# Substitutions in an antibody Fv against ribosomal protein uL29c

The surface we are looking at is a largely helical face of the large ribosomal subunit protein uL29c from Liagoraceae. It runs from the N-terminal tail through an acidic stretch to a hydrophobic patch, and an antibody Fv was modelled over it.

The target: MTKTLSKEEIRAMDEEKIDEQILAIKKILFEFRMKQATKQSFKPHILKIYKRQLAQIMTIQHEKFQ

The starting Fv: VH: QVQLQQSGAELVRPGTSVKVSCKASGYTFTSYSMQWIKQRPGQGLEWIGVINLSRGRKDYNANFKGKATLTADKSSSIVYMQLSSLTSDDSAVYFCARRDKGGPSGLDYWGQGTTLTVSS VL: DVVMTQTPLSLPVSLGDQASISCSSSQSVEDPFGKASLHWYLQKPGQSPKLLIYKESNRASGVPDRFSGSGSGTYFTLKISRVEAEDLGVYFCSQSLLRNPTFGGGTKLEIK

The two are predicted to dock like this:
Amino acid sequence: MTKTLSKEEIRAMDEEKIDEQILAIKKILFEFRMKQATKQSFKPHILKIYKRQLAQIMTIQHEKFQ
Amino acid sequence: QVQLQQSGAELVRPGTSVKVSCKASGYTFTSYSMQWIKQRPGQGLEWIGVINLSRGRKDYNANFKGKATLTADKSSSIVYMQLSSLTSDDSAVYFCARRDKGGPSGLDYWGQGTTLTVSS
Amino acid sequence: DVVMTQTPLSLPVSLGDQASISCSSSQSVEDPFGKASLHWYLQKPGQSPKLLIYKESNRASGVPDRFSGSGSGTYFTLKISRVEAEDLGVYFCSQSLLRNPTFGGGTKLEIK
């Protein structure tokens, strides 16, 4: 199962931790782009999950810290 | 060399305010946030708050809202913590410590500490 | 706030011994990517704390490999395989997953 953050978990984090989580997801998405560029197999469902998670975290970051 | 140099010890009266400084050197000031930590004898370590030096956002422990105010002077690479309405409970050693926003998430460098004594 | 509980409060050792310090949290401090936002610090007498271990098991720069961290969920351990004199002092665990960041009460590593 791919781990994701709930809205409650994201809202409980301070600004520094939210930045750290954003970076972690961006690294994962970069790995998927490397697999696409080298034609290695990857799971498109997992990519979609992480893209959605990134959008959700950035939305909450904006709401909390403007 | 990364260094956080704090201002010297303070002896102050109750009801007054004090401003503690933390001068950063040896790194890009805005690449890290600065946290403040209180240490009282026998009571361990307590987080006061953080100032994000790139965005300017501040966040405080509820126990220190109205007590502590964090500011920074980016041109001189100094972070300040002002403590107001001092009581004997504010007597402690206060540390500034930086946190890497893109790397290790612990507090990797600490200032030497500033001892505050509030005498009644 | 997440309560961090360290045991023991005092750990007397002989030089060269293995030492083990435990830290438990009142809630999970595990991030969704499998590493806990749990850190270990050493404060030597008269000094400020210094980072030893970040995110459960990662040694900070310049920290010898005799220090290791492990754990999961709410229970974490710092181990020192062969205690040296420079290792004496007070060890603190800390969580930084949830606001407010919190610290354990400390464990004093001292000579028998």
């Amino acid at each position: 199962m791919t781990k994701t953050l709930s809205k409650e978990e994201i809202r409980a984090m301070d600004e520094e931790k939210i930045d750290e989580q954003i970076l972690a997801i961006k690294k994962i998405l970069f790995e998927f782009r490397m697999k696409q560029a080298t034609k290695q197999s990857f799971k498109p469902h997992i990519l979609k999950i992480y893209k959605r998670q990134l959008a959700q975290i950035m939305t909450i970051q904006h709401e909390k810290f403007q | 060399q990364v260094q956080l140099q704090q201002s010297g010890a303070e002896l102050v009266r109750p009801g007054t305010s004090v401003k503690v400084s933390c001068k950063a050197s040896g790194y890009t000031f805005t690449s890290y946030s600065m946290q403040w930590i209180k240490q009282r004898p026998g009571q361990g370590l307590e987080w006061i708050g953080v100032i994000n030096l790139s965005r300017g956002r501040k966040d405080y422990n509820a126990n220190f809202k109205g007590k502590a105010t964090l500011t920074a002077d980016k041109s001189s690479s100094i972070v300040y913590m002002q403590l107001s309405s001092l009581t004997s409970d504010d007597s402690a050693v206060y540390f500034c410590a930086r946190r890497d926003k893109g790397g290790p998430s612990g507090l990797d460098y600490w200032g030497q500490g500033t001892t505050l004594t509030v005498s009644s | 706030d997440v309560v961090m509980t360290q045991t023991p409060l005092s750990l007397p050792v002989s030089l060269g011994d293995q030492a083990s310090i435990s830290c438990s949290s009142s809630q999970s401090v595990e991030d969704p990517f499998g590493k806990a936002s749990l850190h270990w610090y050493l404060q030597k007498p008269g000094q400020s704390p210094k980072l030893l271990i970040y995110k459960e098991s990662n040694r900070a720069s310049g920290v010898p490999d005799r220090f290791s961290g492990s754990g999961s969920g709410t229970y974490f351990t710092l181990k020192i395989s062969r205690v040296e004199a420079e290792d004496l002092g007070v060890y603190f665990c800390s969580q930084s997953l949830l606001r407010n960041p919190t610290f354990g009460g400390g464990t004093k590593l001292e000579i028998k």

Every structure and change in binding here came from computation, with nothing measured at the bench. Residues are numbered sequentially along each chain. Each design was built on, and compared with, the parent sequence, meaning the best one so far.

## Heavy-chain Arg99Gln + Ser105Ala

Computed binding went down with this pair. In CDR-H3, Arg99 had formed salt bridges with the target's Asp14 and Glu20, and Ser105 had hydrogen-bonded to Glu20. The design had no reliable pose, but removing a positive charge and a hydroxyl beside acidic residues was a plausible cause.

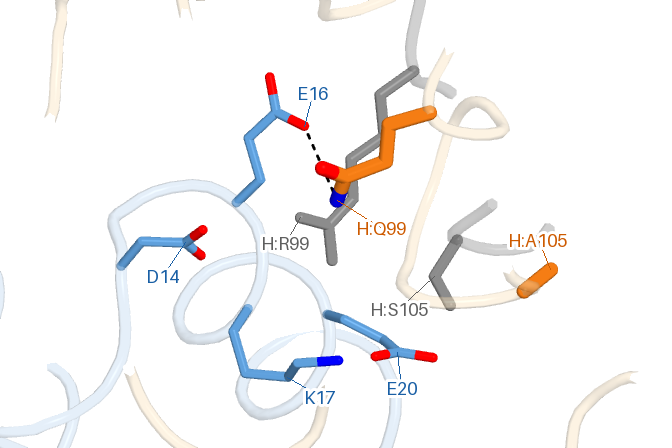
Heavy-chain Arg99Gln + Ser105Ala near target Asp14, Glu16, Lys17 and Glu20, with old side chains gray, new ones orange and target residues blue. Dashes in these pictures mark polar contacts in a single prediction; some don't hold up in repeat predictions, and the text doesn't count them.

## Heavy-chain Ser33Tyr + light-chain Phe33Tyr

These two tyrosines lowered computed binding. Ser33 in CDR-H1 had hydrogen-bonded to the target's Glu16, while Phe33 in CDR-L1 had rested against Gln21, Ala24, Ile25 and Ile28. Either site may have lacked room, though the model could not place the Fv with confidence.

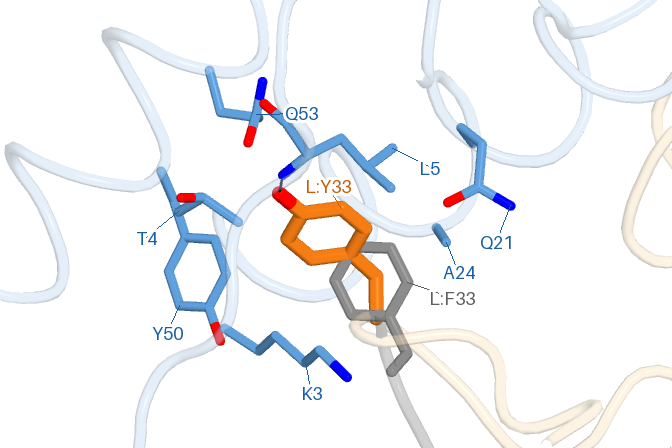
Light-chain Phe33Tyr near target Leu5, Gln21, Ala24 and Tyr50.

## Heavy-chain Val50Thr + Arg99Val

Here computed binding fell, and the pose was uncertain. Val50 in CDR-H2 had only grazed the target's Glu16, so I would suspect the loss of Arg99's salt bridges, which valine cannot make.

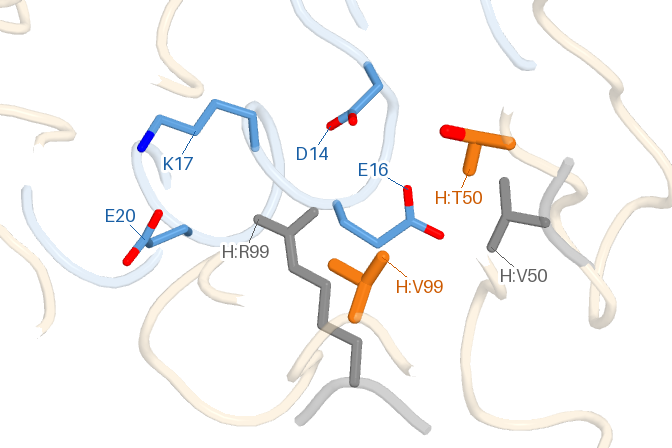
Heavy-chain Val50Thr + Arg99Val near target Asp14, Glu16, Lys17 and Glu20.

## Heavy-chain Val50Tyr + Arg99Met

This design also took computed binding down, without a dependable pose. Methionine offered much of arginine's length but no charge. Together, the uncharged replacements suggested that the acidic patch favored a cation, although each came with a second substitution.

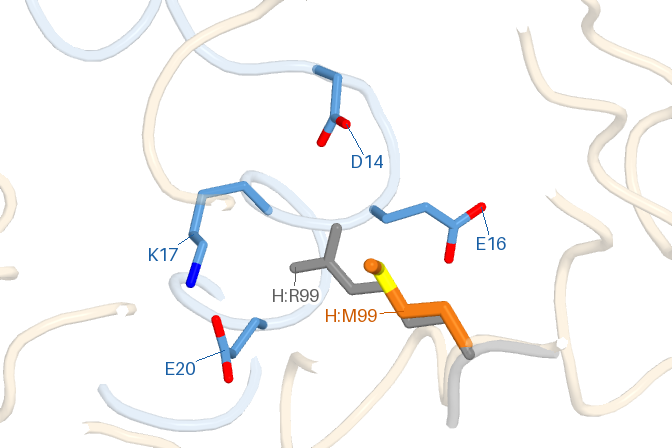
Heavy-chain Arg99Met, laid onto the earlier design's pose, near target Asp14, Glu16, Lys17 and Glu20.

## Light-chain Gly34Val + Ser96Glu

Computed binding went up, and this design became the parent sequence. Both original residues had been at the fringe of the interface. Val34 in CDR-L1 now packed against the target's Glu20 and Gln21, and Glu96 in CDR-L3 made a hydrogen bond to Lys17 involving backbone. Added surface and an acid near that lysine could both have helped.

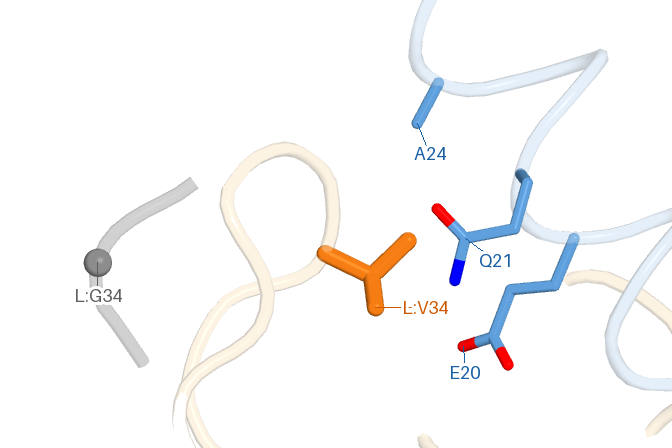
Light-chain Gly34Val near target Glu20, Gln21 and Ala24, with the old binder laid onto the new pose.

## Light-chain Pro32Val + Leu98Phe

With this pair computed binding rose, and both substitutions were carried forward. Pro32 had lain along the target's tail. In a shifted pose, Val32 made a backbone-to-backbone hydrogen bond with Lys3 and packed against Leu5, Ile25 and Tyr50. Valine has the backbone NH that proline lacks, which may have mattered. Phe98 covered the target's Glu9, Ala12 and Met13 as leucine had, though a backbone bond to Asp14 was lost.

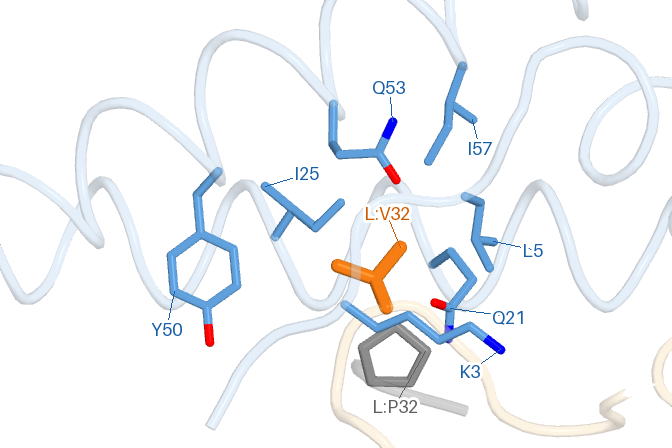
Light-chain Pro32Val near target Lys3, Leu5, Gln21, Ile25 and Tyr50.

## Light-chain Ser28Tyr + Phe98Asn

Computed binding dropped sharply, leaving no trustworthy pose. Ser28 had hydrogen-bonded to the target's Lys3, and Phe98 had covered Ala12 and Met13. A small polar amide was probably a poor cover for those nonpolar residues, but the bulky tyrosine may have shared the blame.

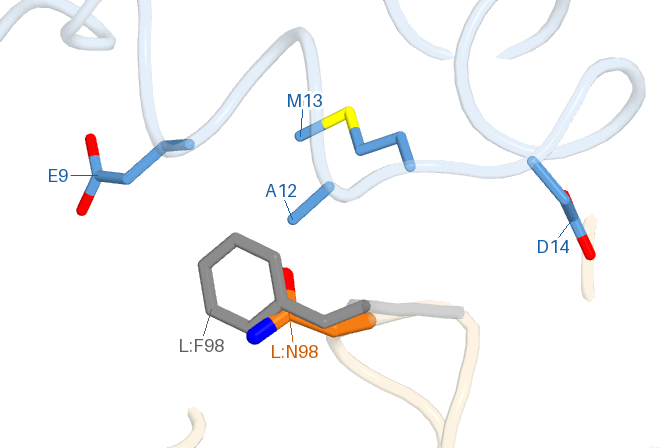
Light-chain Phe98Asn near target Glu9, Ala12, Met13 and Asp14.

## Light-chain Ser37Asn + Pro101Leu

These substitutions raised computed binding and joined the parent sequence. Asn37 kept serine's hydrogen bond to the target's Lys17, and Leu101 just brushed Asp14, where proline had made no lasting contact. Such small differences did not explain the gain.

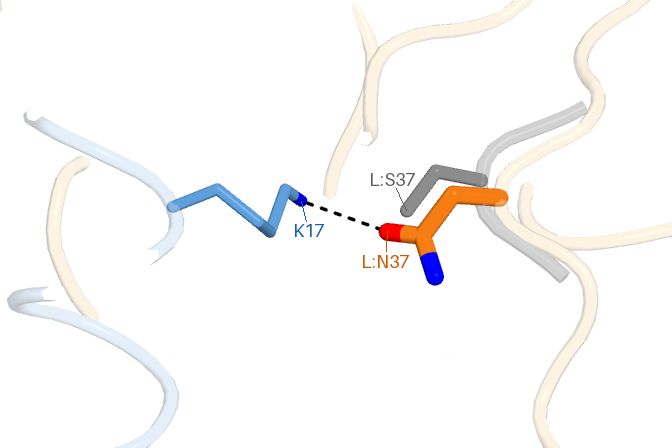
Light-chain Ser37Asn beside target Lys17.

## Heavy-chain Ser33Asp + light-chain Phe33Trp

A large fall in computed binding followed, and the pose was unresolved. Aspartate put a negative charge where serine had hydrogen-bonded to the target's Glu16, inviting repulsion. Tryptophan may also have been too big for phenylalanine's place among the target's Ala24, Ile25, Ile28 and Tyr50.

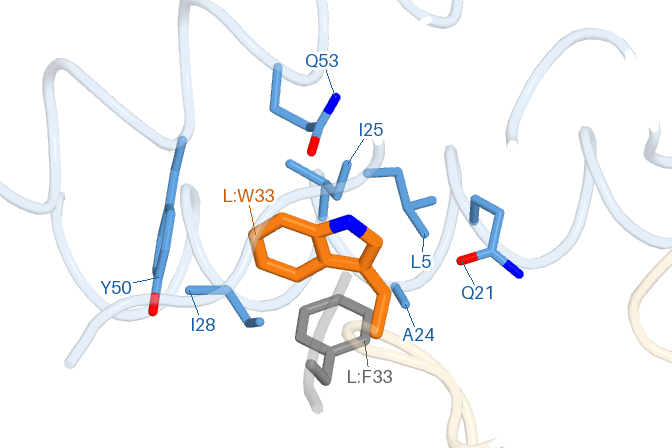
Light-chain Phe33Trp near target Gln21, Ala24, Ile25, Ile28 and Tyr50.

## Light-chain Asp31Gly + Val34Leu

This design sent computed binding down. Glycine gave up Asp31's hydrogen bond and packing with the target's Gln21. Leu34 lay against Met1, Thr2 and Lys3, where Val34 had by now settled. Neighboring Glu30 and Val32 lost their bonds to Lys3, suggesting a loosened CDR-L1.

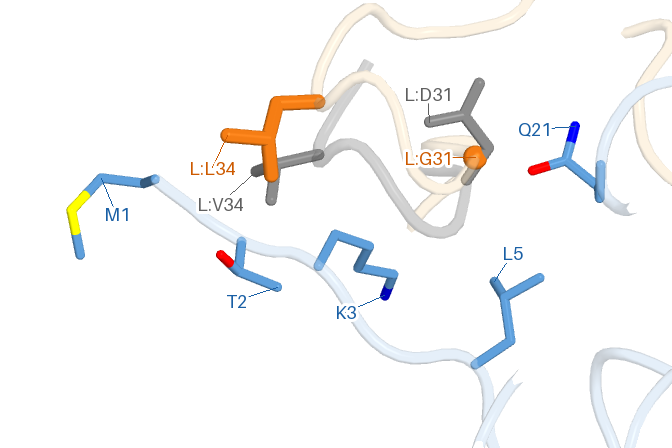
Light-chain Asp31Gly + Val34Leu near target Met1, Thr2, Lys3, Leu5 and Gln21.

## Heavy-chain Val50Leu + light-chain Phe33Met

Computed binding held about level, so the parent sequence stayed. Leu50, like valine, hardly reached the target. Met33 retained packing on the target's Ala24 and Ile28 but not on Gln21, Ile25 or Tyr50, and several CDR-L1 polar contacts disappeared. A flexible hydrophobic side chain apparently sufficed in this combination.

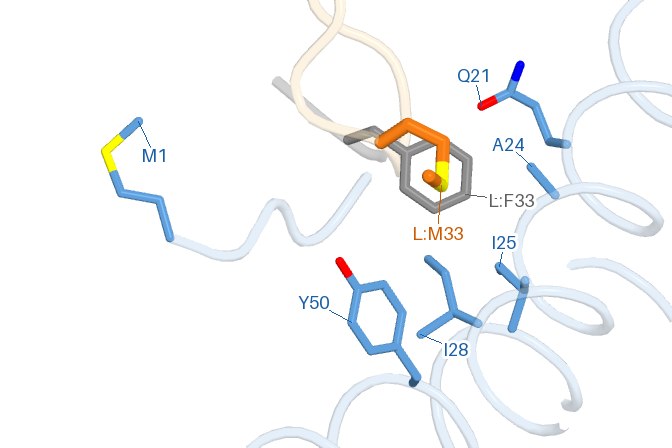
Light-chain Phe33Met near target Gln21, Ala24, Ile25, Ile28 and Tyr50.

## Light-chain Phe33Tyr + Lys55Arg

Together these reduced computed binding. Tyr33 packed only on the target's Ala24 and Ile28, while Arg55 in CDR-L2 lost lysine's salt bridge to Glu20 despite keeping the charge. Methionine had given up the same packing without a net cost, so the lost bridge or tyrosine's hydroxyl seemed likelier causes.

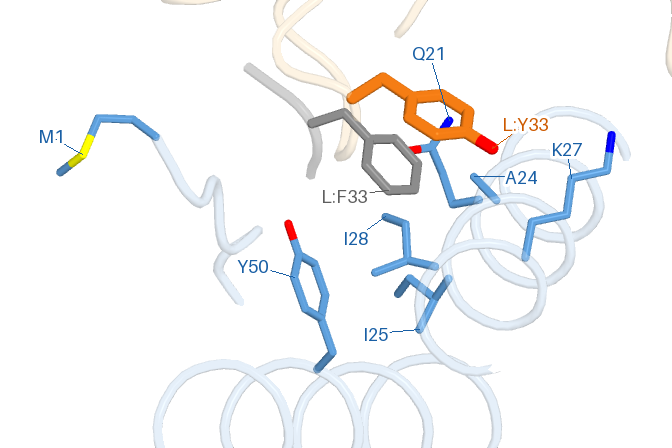
Light-chain Phe33Tyr near target Ala24, Ile25, Lys27, Ile28 and Tyr50.

## Light-chain Asp31Asn + Val34Leu

Computed binding went down steeply. Asn31 still hydrogen-bonded to the target's Gln21, but Leu34 sat against Glu20 and Gln21 rather than the tail, and Ser28, Glu30 and Val32 all lost bonds to Lys3. Both designs with Leu34 had also removed Asp31's charge, so the two effects could not be separated.

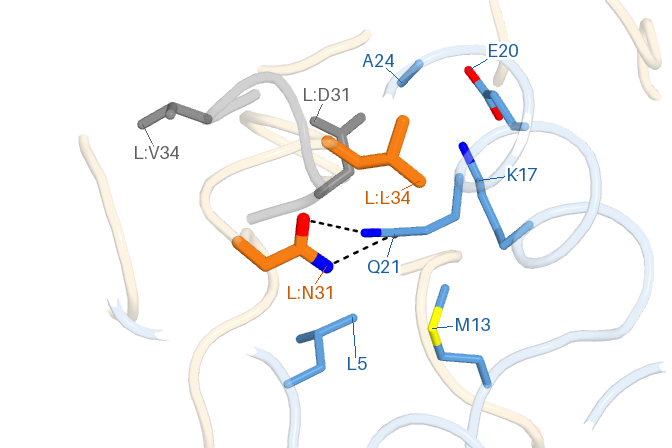
Light-chain Asp31Asn + Val34Leu near target Leu5, Lys17, Glu20 and Gln21, with the old binder laid onto the new pose.

## Heavy-chain Gly56Asp + light-chain Arg99Ser

This pair moved computed binding up and gave a new parent sequence. Position 56 in CDR-H2 had no steady contact before or after. Ser99 in CDR-L3 kept arginine's backbone hydrogen bond with the target's Ala12 and added packing on Asp14, while heavy-chain Arg55 regained a salt bridge with Glu15. The smaller residue may have allowed a closer fit, though Asp56 could have acted indirectly.

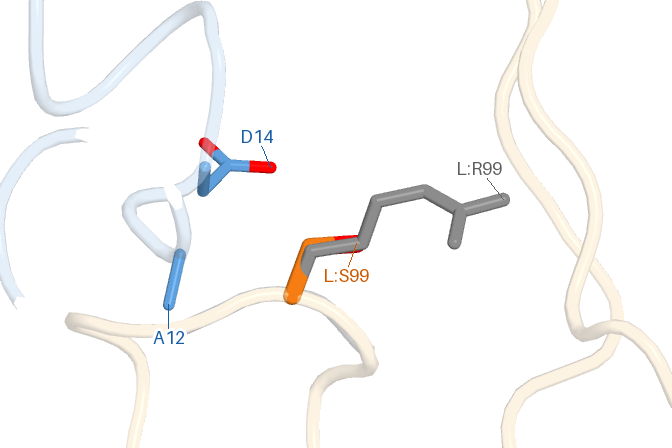
Light-chain Arg99Ser beside target Ala12 and Asp14.

## Heavy-chain Lys58Thr + light-chain Glu30Leu

Computed binding was essentially unchanged, and the pair was not kept. Neither residue at position 58 engaged the target. Leu30 gave up glutamate's salt bridge to the target's Lys3, suggesting that this bridge contributed little.

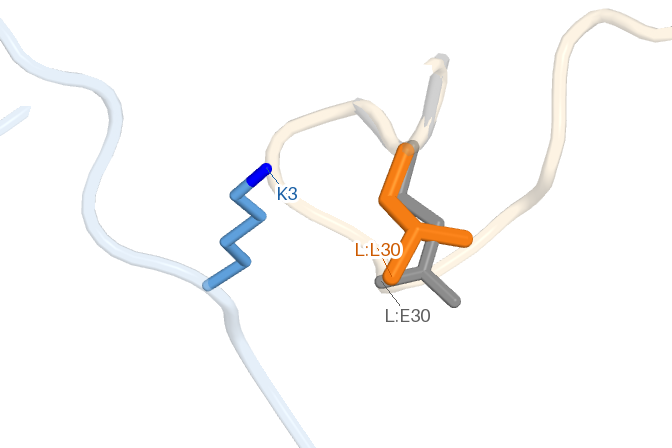
Light-chain Glu30Leu beside target Lys3.

## Heavy-chain Asp108Ala + light-chain Glu56Ala

Removing these two acids left computed binding much as it was, and the parent sequence stood. Neither position, in CDR-H3 or CDR-L2, contacted the target steadily before or after, which fitted the outcome.

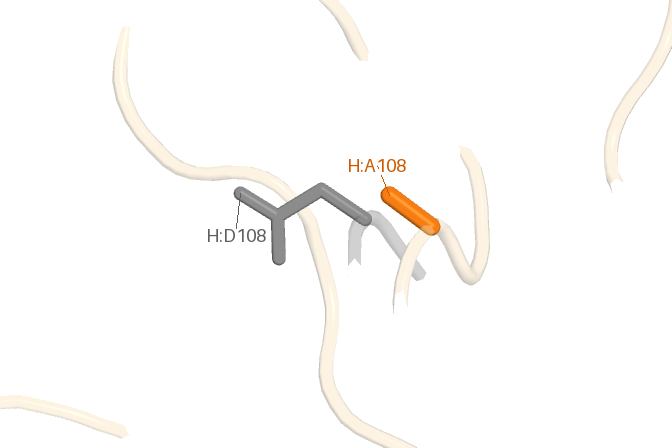
Heavy-chain Asp108Ala, with no target residue close enough to be drawn.

## The resulting Fv and its interface

The best design carried heavy-chain Gly56Asp and light-chain Pro32Val + Gly34Val + Ser37Asn + Ser96Glu + Leu98Phe + Arg99Ser + Pro101Leu. Its computed binding was far above that of the starting Fv, and its interface was modelled with confidence.

Its sequence: VH: QVQLQQSGAELVRPGTSVKVSCKASGYTFTSYSMQWIKQRPGQGLEWIGVINLSRDRKDYNANFKGKATLTADKSSSIVYMQLSSLTSDDSAVYFCARRDKGGPSGLDYWGQGTTLTVSS VL: DVVMTQTPLSLPVSLGDQASISCSSSQSVEDVFVKANLHWYLQKPGQSPKLLIYKESNRASGVPDRFSGSGSGTYFTLKISRVEAEDLGVYFCSQELFSNLTFGGGTKLEIK

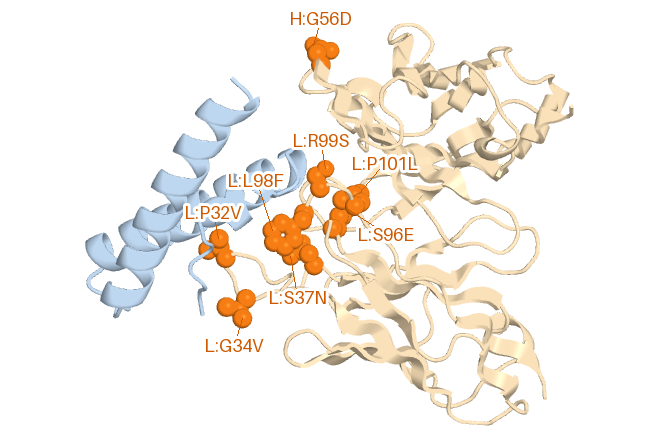
The whole final complex, with the target pale blue, the binder pale orange and side chains that differ from the start as orange spheres.

So what did the predictions favor? Over the target's acidic stretch of Asp14, Glu15, Glu16 and Asp19, the model placed heavy-chain arginines 55, 57 and 99, with a small hydrogen-bonding serine at heavy-chain 33. Light-chain Lys55 paired with the target's Glu20. The target's Lys17 took an acid and hydrogen-bond partners: light-chain Glu96 and Asn37, and heavy-chain Ser105.

The nonpolar surfaces suited hydrophobic light-chain residues. Val32 and Phe33 covered the patch around the target's Ile25 and Tyr50, Val34 lay on the tail, and Leu97 and Phe98 met Met13. Beside them, Asp31 held the target's Gln21 and a small Ser99 fitted against Asp14.

Since every substitution came in a pair, the warnings are inferences. The predictions argued against uncharged residues at heavy-chain 99, bulk or an acid at heavy-chain 33, and rings larger than phenylalanine at light-chain 33. Elsewhere in the light chain, they disfavored Tyr28 with Asn98, and Leu34 with the loss of Asp31.